Interviewer: The target is the peptidase C4 domain of the Ornithogalum mosaic virus genome polyprotein: GKNLNRGLRDYNVVSNVVCRLTNESDGHSASLFGLGYGGYIITNRHLFKNNNGTLKVQSQHGDFIVKNTTQLKMVPVGKTDILIIRMPKDFPVLPQKLRFRAPANEDKVCLIASNFQERYVSSLVSETSSVYPVGNGEFWQHWISTKDGHCGLPLTSTKDGFIVGIHSLSTITNSKNFFASIPANFEEQYLAKLDQQDWTANWKYNPNEVSWNGLRLQE

The starting design is a 78-residue minibinder: MSEEERRELERFGRENEKLARRLLKKRGFTLEKFEARKYGDEYYLTLLVNGKRIRMFNGDRLDEDNKDIDNIIDMVRR

Predicted starting complex, target first:
């Protein structure tokens, strides 16, 4: 048939905005991922356990250094492990094509990443996993194999291509994996009103503000 | 922008470019282009180093001791 590609899902809309984030502070380095959305980045709160360093951002849209992270403006997303960063004016304006929704029990998800090696960015798509809520649903379990540093990568539903969460934590053995779920009405409450959020400079990480639902391991 | 602010931006740019070129050359890297910009009270740098463009927010005076050059090199090497 002439429409042989109708059943294929193009995940480039997701992989094109995956950014590698490195927070470098006083000889300590943490690297994970974020999702670009216009002049903003969506990532994990715990990237900023130390908010007195330098943020390095790699993407297919350009490389960017923020010399002093205390000057970045941020807003946490409810009681989840999700944080939105308002990037400085010179940060490249990334596409705003991602769609976000809360996960549902019937969802099947995959992790989407970008390969930043060489002259091109390619999509990396994981195996598919079922999902399972933890407690009140600020975290959901997934069974996709992960490594340290995979935090921030999007859990993308194979049903509709929507982002339902970002990878957040794993057990010490990596035998159990959890994502921070996108809250209900995230697009309406956050993305449609980005200019109206309670942006905070010198934002301080406080793990007690996250609803861990018994997942607060030894991190 | 006032004439005083423009002169200060030009001085800031020249000083940072000179330092960046010297320190990068010591490490075997070539500064191909350099620009400083100001939006409100915030300074931005754009550097082209060994063919790679890097932008930097809040580029106070570049300094050997605060690892600015190390961070630029790290981005070029990635």
């Amino acid at each position: 048939g002439k429409n042989l590609n109708r059943g294929l899902r193009d995940y480039n809309v997701v992989s094109n905005v995956v950014c590698r984030l490195t927070n470098e502070s006083d000889g300590h380095s943490a690297s994970l991922f974020g999702l670009g959305y216009g002049g903003y980045i969506i990532t994990n709160r715990h990237l900023f356990k130390n908010n007195n360093g330098t943020l390095k951002v790699q993407s297919q849209h350009g490389d960017f250094i923020v010399k002093n992270t205390t000057q970045l403006k941020m807003v946490p997303v409810g009681k989840t492990d999700i944080l939105i960063i308002r990037m400085p004016k010179d940060f490249p304006v990334l596409p705003q094509k991602l769609r976000f929704r809360a996960p549902a029990n019937e969802d099947k998800v995959c992790l989407i990443a970008s390969n930043f090696q060489e002259r091109y960015v390619s999509s990396l798509v994981s195996e598919t996993s079922s999902v399972y809520p933890v407690g009140n649903g600020e975290f959901w379990q997934h069974w996709i194999s992960t490594k340290d540093g995979h935090c921030g990568l999007p859990l993308t539903s194979t049903k509709d291509g929507f982002i339902v969460g970002i990878h957040s934590l794993s057990t010490i053995t990596n035998s159990k994996n959890f994502f921070a779920s996108i809250p209900a009405n995230f697009e309406e409450q956050y993305l449609a009103k980005l200019d109206q959020q309670d942006w905070t400079a010198n934002w301080k990480y406080n793990p007690n503000e996250v609803s861990w639902n018994g997942l607060r391991l030894q991190e | 922008m006032s004439e005083e602010e423009r002169r200060e931006l030009e001085r800031f740019g020249r000083e940072n470019e000179k330092l960046a070129r010297r320190l990068l050359k010591k490490r075997g890297f070539t500064l191909e282009k350099f620009e400083a910009r100001k939006y409100g009270d915030e300074y931005y740098l754009t550097l082209l180093v060994n063919g790679k463009r890097i932008r930097m927010f809040n580029g106070d005076r570049l300094d050997e001791d605060n690892k600015d050059i190390d961070n630029i090199i790290d981005m070029v090497r990635r």

Where do they meet?

Designer: The binder's third strand pairs with the target strand running from D63 to V66. Its first two strands reach the target's P88–D90 loop, and its second helix lies over target K56 and K67. Every structure and binding effect here is a computer prediction, not a measurement. Each step modifies the best design so far, the template.

Interviewer: What comes of the first substitutions, K26E and M75L?

Designer: The pair is computed to be favorable and enters the template. Binder position 26, in the first helix, has no lasting target contact either way. In the second helix, methionine 75 rests against target K56, Q58, D63 and I65, while leucine keeps only K56 and I65. The less flexible leucine may fit more readily, but neither substitution is tested alone.

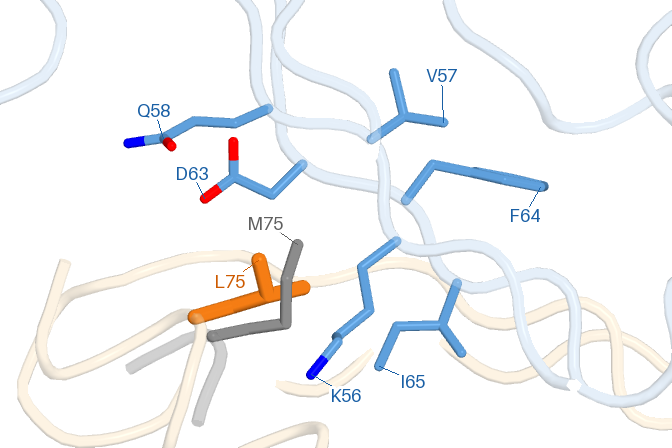
M75L, with the old side chain gray, the new one orange, and target residues including K56, Q58, D63 and I65 blue. Throughout, dashed lines are the polar contacts of just the one model drawn; the text counts only contacts that most of the models share.

Interviewer: And Y44F with R55Y?

Designer: That step is computed to be strongly unfavorable. Binder Y44, on the second strand, lies against target P88, K89 and D90 and hydrogen-bonds to the K89 backbone. Phenylalanine, lacking the hydroxyl, keeps only the D90 contact. Tyrosine 55 preserves the strand pairing, but binder K52 loses its salt bridge to target D63. Either substitution could be responsible.

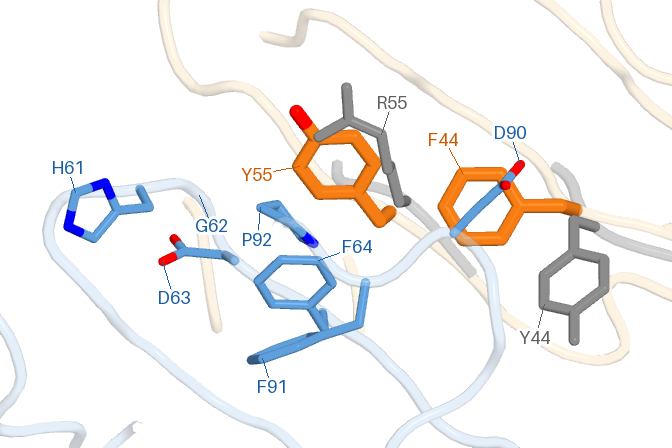
R55Y and Y44F near target D63, F64, D90 and P92.

Interviewer: What about F57L?

Designer: It is computed to be neutral, so the template stands. On the third strand, F57 nestles among target F64, V66, Q71 and P88. Leucine gives up Q71 and a backbone hydrogen bond to target K67 but reaches target D90 and F91, perhaps an even trade.

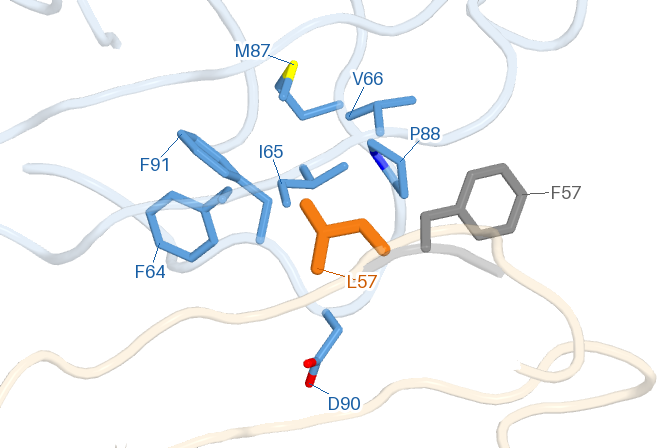
F57L among target F64, V66, P88, D90 and F91.

Interviewer: How does R37N fare?

Designer: This substitution is computed to be highly unfavorable. R37, on the binder's first strand, forms a salt bridge with target D90, whereas the shorter, uncharged asparagine makes no stable contact. Other binder residues gain contacts with D90, but these apparently cannot replace the charge pair.

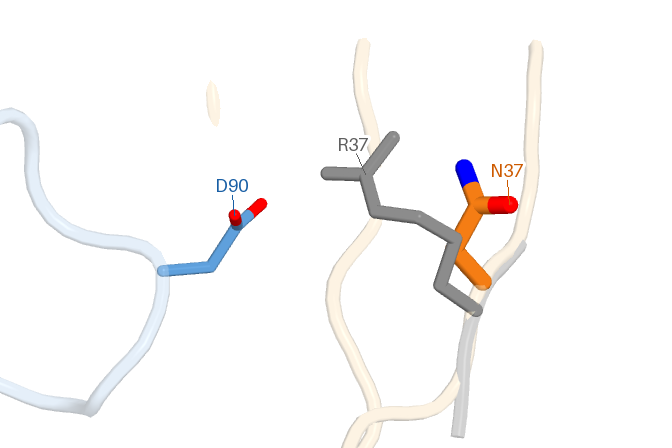
R37N beside target D90.

Interviewer: What happens with Y44H and D68A?

Designer: Together they are computed to be strongly unfavorable. Histidine 44 hydrogen-bonds to target D90 but loses tyrosine's packing along that loop and its bond to the K89 backbone. In the second helix, alanine 68 abandons both packing and a salt bridge with target K67. The two effects cannot be separated here.

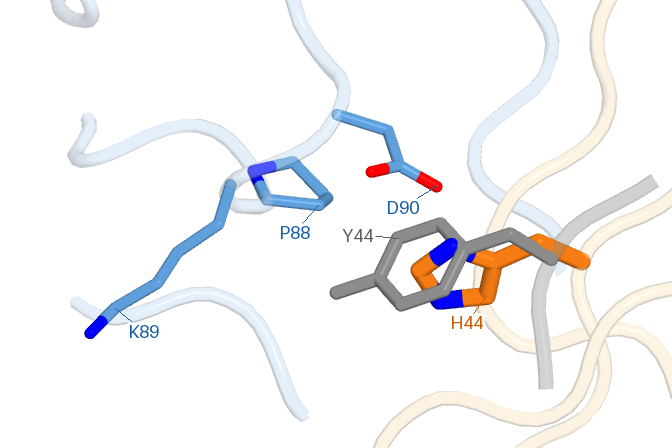
Y44H beside target P88, K89 and D90.

Interviewer: And D74L?

Designer: It is computed to be very unfavorable. D74, in the binder's second helix, makes a salt bridge with target K56, which leucine merely grazes. The lysine seems to need a charged partner here. Binder F57 also loses its backbone bond to target K67.

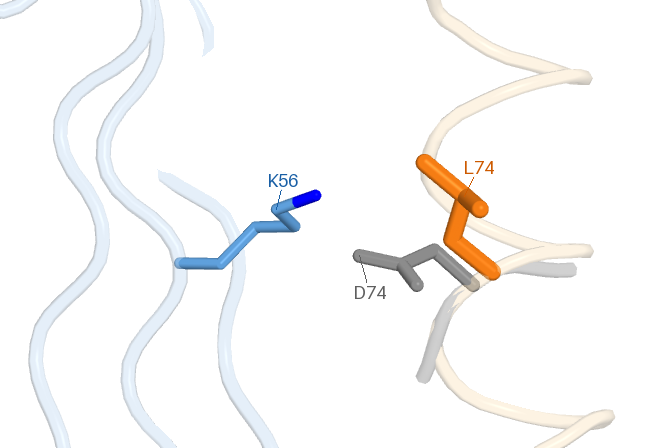
D74L beside target K56.

Interviewer: What does G59N do?

Designer: G59N is computed to be favorable and is carried forward. The glycine, in the loop after the third strand, has no persistent target contact, and asparagine only brushes target Q71. Binder L75 picks up packing against target Q58, but such small changes do not clearly explain the gain.

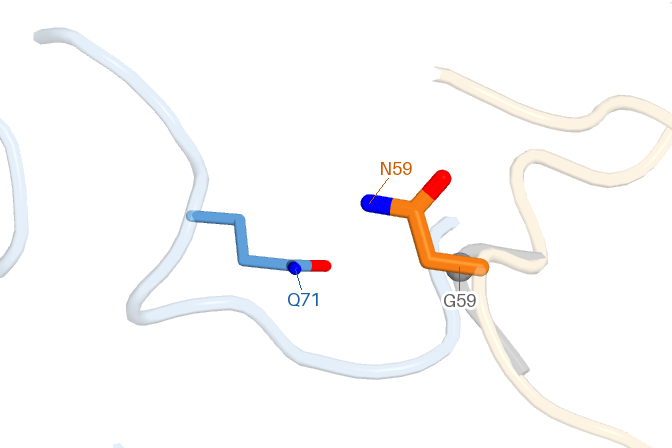
G59N near target Q71.

Interviewer: How does F57L behave on this template?

Designer: Again it is computed to be neutral, and phenylalanine stays. This time leucine retains the backbone bonds and the packing against target F64, Q71 and P88, losing V66. An aromatic ring appears dispensable here.

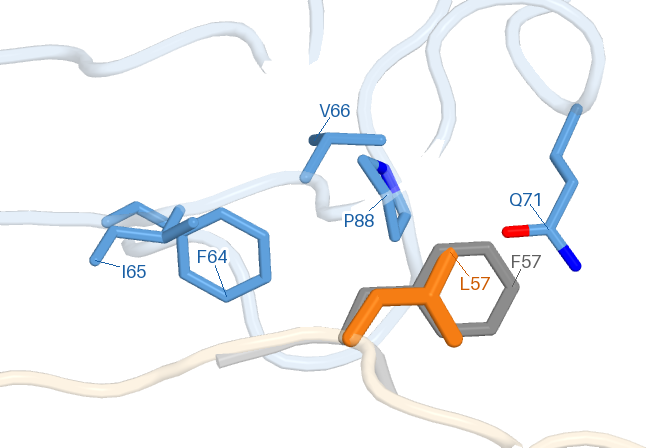
F57L among target F64, V66, Q71 and P88.

Interviewer: What about K52Y with I72M?

Designer: The combination is computed to be strongly unfavorable. On the third strand, K52 pairs its charge with target D63; tyrosine instead lies against target E118 and hydrogen-bonds to it. Binder position 72, in the second helix, only skims target I65 with either residue. The lost salt bridge is a plausible cause, though it is not isolated.

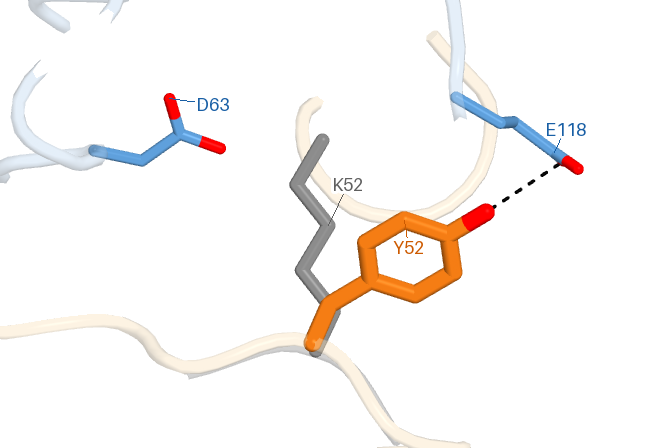
K52Y with target D63 and E118.

Interviewer: And D68E?

Designer: That substitution is computed to be highly unfavorable, despite keeping the charge. Glutamate still lies against target K67, but it loses aspartate's salt bridge and hydrogen-bonds to target T54. The extra methylene probably carries the carboxylate out of position.

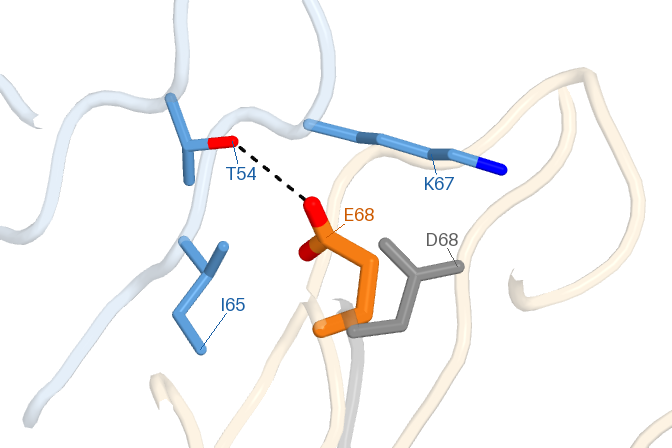
D68E with target T54, I65 and K67.

Interviewer: What follows from R53Y?

Designer: Its effect is computed to be negligible, and it is not kept. Although position 53 belongs to the binder's third strand, arginine and tyrosine both scarcely reach target D63, so little seems to depend on this side chain.

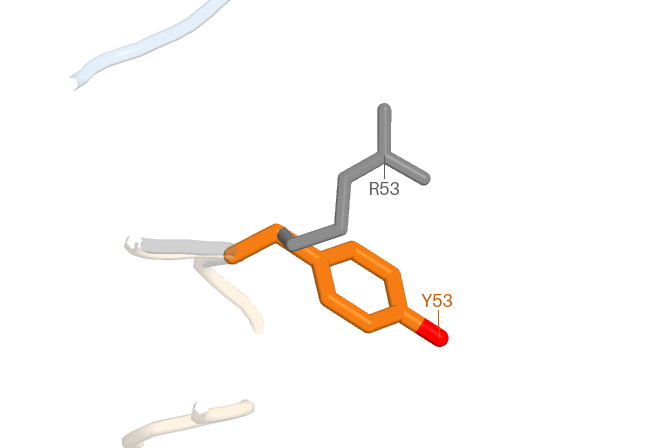
R53Y, with no target residue close enough to be drawn.

Interviewer: How about F57W and N58Y together?

Designer: This step is computed to be unfavorable. Tryptophan keeps phenylalanine's contacts and adds target L72. In the adjoining binder loop, tyrosine 58 hydrogen-bonds to target K67, as asparagine does, and adds packing. The contacts do not explain the setback, though two bulkier neighbors might strain the fit.

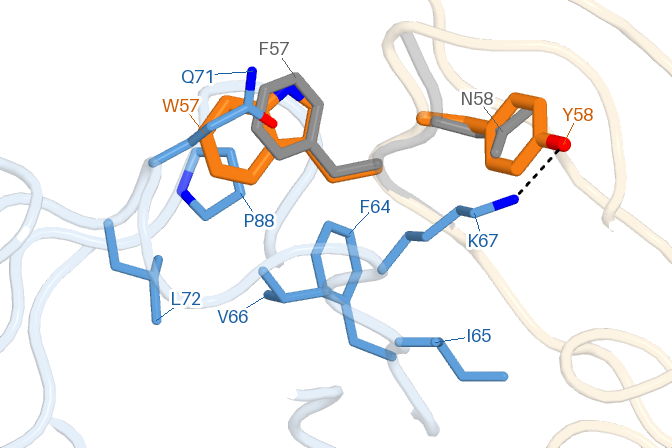
F57W and N58Y near target F64, V66, K67, Q71, L72 and P88.

Interviewer: And N58Q alone?

Designer: It is computed to be unfavorable. The longer glutamine leans on target K67 without asparagine's hydrogen bond, and binder M56 loses its contact with that lysine. Asparagine's compact shape may suit this loop better than either larger replacement.

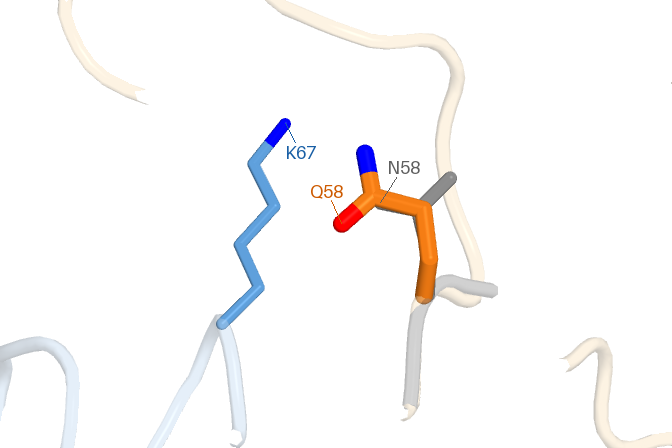
N58Q beside target K67.

Interviewer: What do Y44N and R55L give?

Designer: They are computed to be unfavorable as a pair. Asparagine 44 keeps the bond to the target's K89 backbone and adds one to D90, but loses the ring's packing against P88 and D90. Leucine 55 maintains the strand pairing, exchanging a hydrogen bond to the target's D90 backbone for packing. Every replacement of binder Y44 loses P88, suggesting that this contact matters, though each comes with a second substitution.

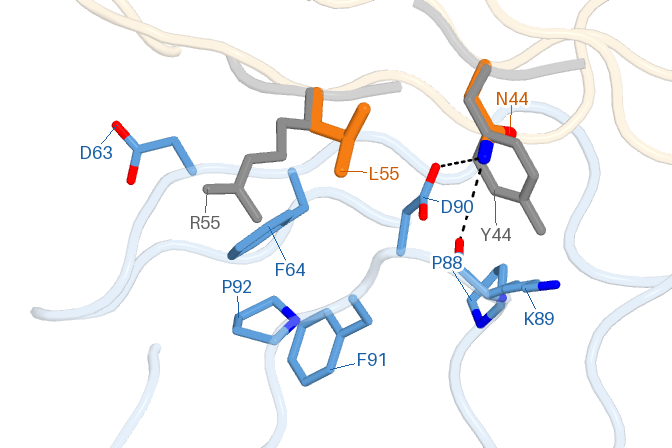
R55L and Y44N near target F64, P88, K89 and D90.

Interviewer: What about L19I?

Designer: L19I is computed to be slightly favorable and joins the template. Neither residue, in the first helix, holds a contact with the target. Binder Y44 gains packing against target F64, but that also appears in rejected steps, so the small gain remains unexplained.

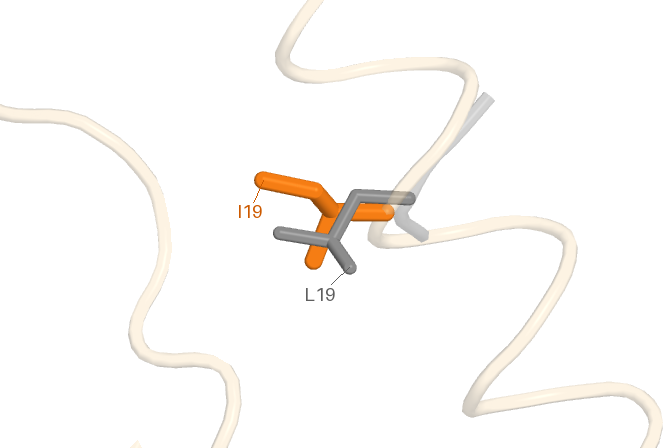
L19I, with no target residue near enough to show.

Interviewer: And F57M?

Designer: Methionine there is computed to be unfavorable. It keeps the backbone bonds and packing with target F64, Q71 and P88 but loses V66. Leucine shows the same pattern without penalty, so the cost may lie in methionine's greater flexibility.

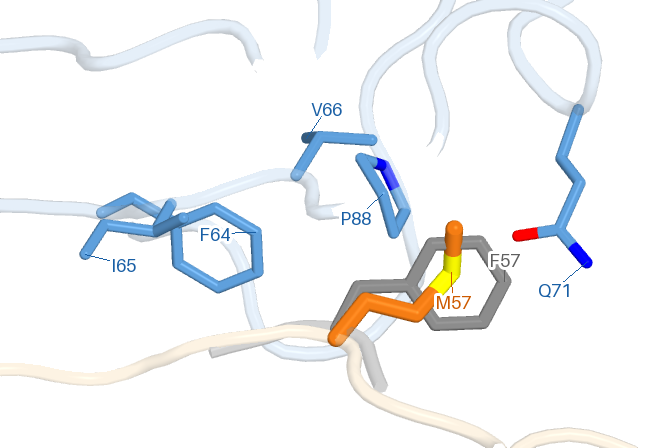
F57M among target F64, V66, Q71 and P88.

Interviewer: What does R78L do?

Designer: It is computed to be neutral and is not adopted. The binder's terminal arginine hydrogen-bonds to target T22 and rests on Q58, but sits near the target's positive R20 and K56. Leucine only brushes target Q58 and Q117. Relief from repulsion may offset the lost contacts.

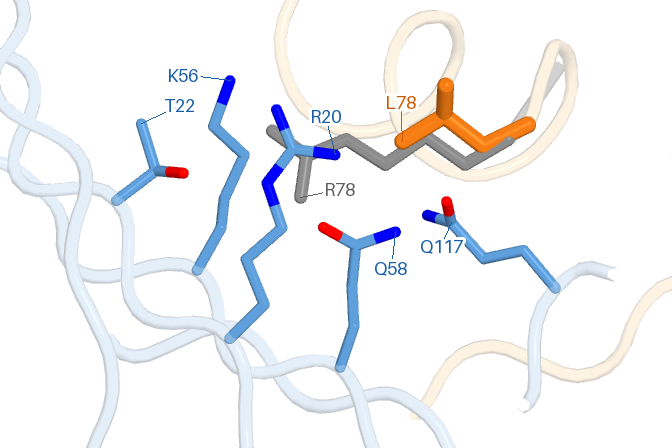
R78L with target R20, T22, K56, Q58 and Q117.

Interviewer: Which design is best overall?

Designer: The one carrying L19I, K26E, G59N and M75L. It is computed to be far more favorable than the start, and its interface is predicted with confidence: MSEEERRELERFGRENEKIARRLLKERGFTLEKFEARKYGDEYYLTLLVNGKRIRMFNNDRLDEDNKDIDNIIDLVRR

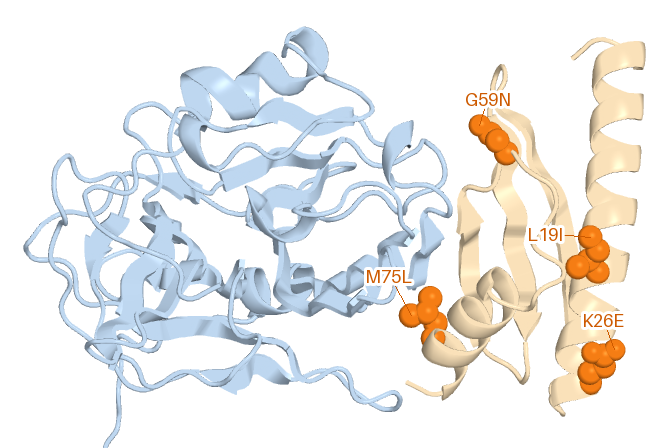
The final complex, with the target pale blue, the binder pale orange, and side chains that differ from the start as orange spheres.

Interviewer: So what does this target want from a binder?

Designer: The predictions favor a strand whose backbone, at binder positions 55 and 57, pairs with target D63, I65 and K67. Position 57 suits phenylalanine or leucine, against target F64 and P88, better than methionine. They also favor keeping tyrosine 44 along the target's P88–D90 loop and leucine 75 over target K56 and I65, though both rest on paired substitutions, and asparagines at binder positions 58 and 59.

Around that core, they favor well-placed opposite charges: binder R37 with target D90, binder D68 with target K67, binder D74 with target K56 and, less certainly, binder K52 with target D63. Binder positions 53 and 78 look more tolerant. The main things to avoid, by these predictions, are removing those salt bridges, lengthening the acid at 68, and assuming that a larger side chain with more contacts makes a better design.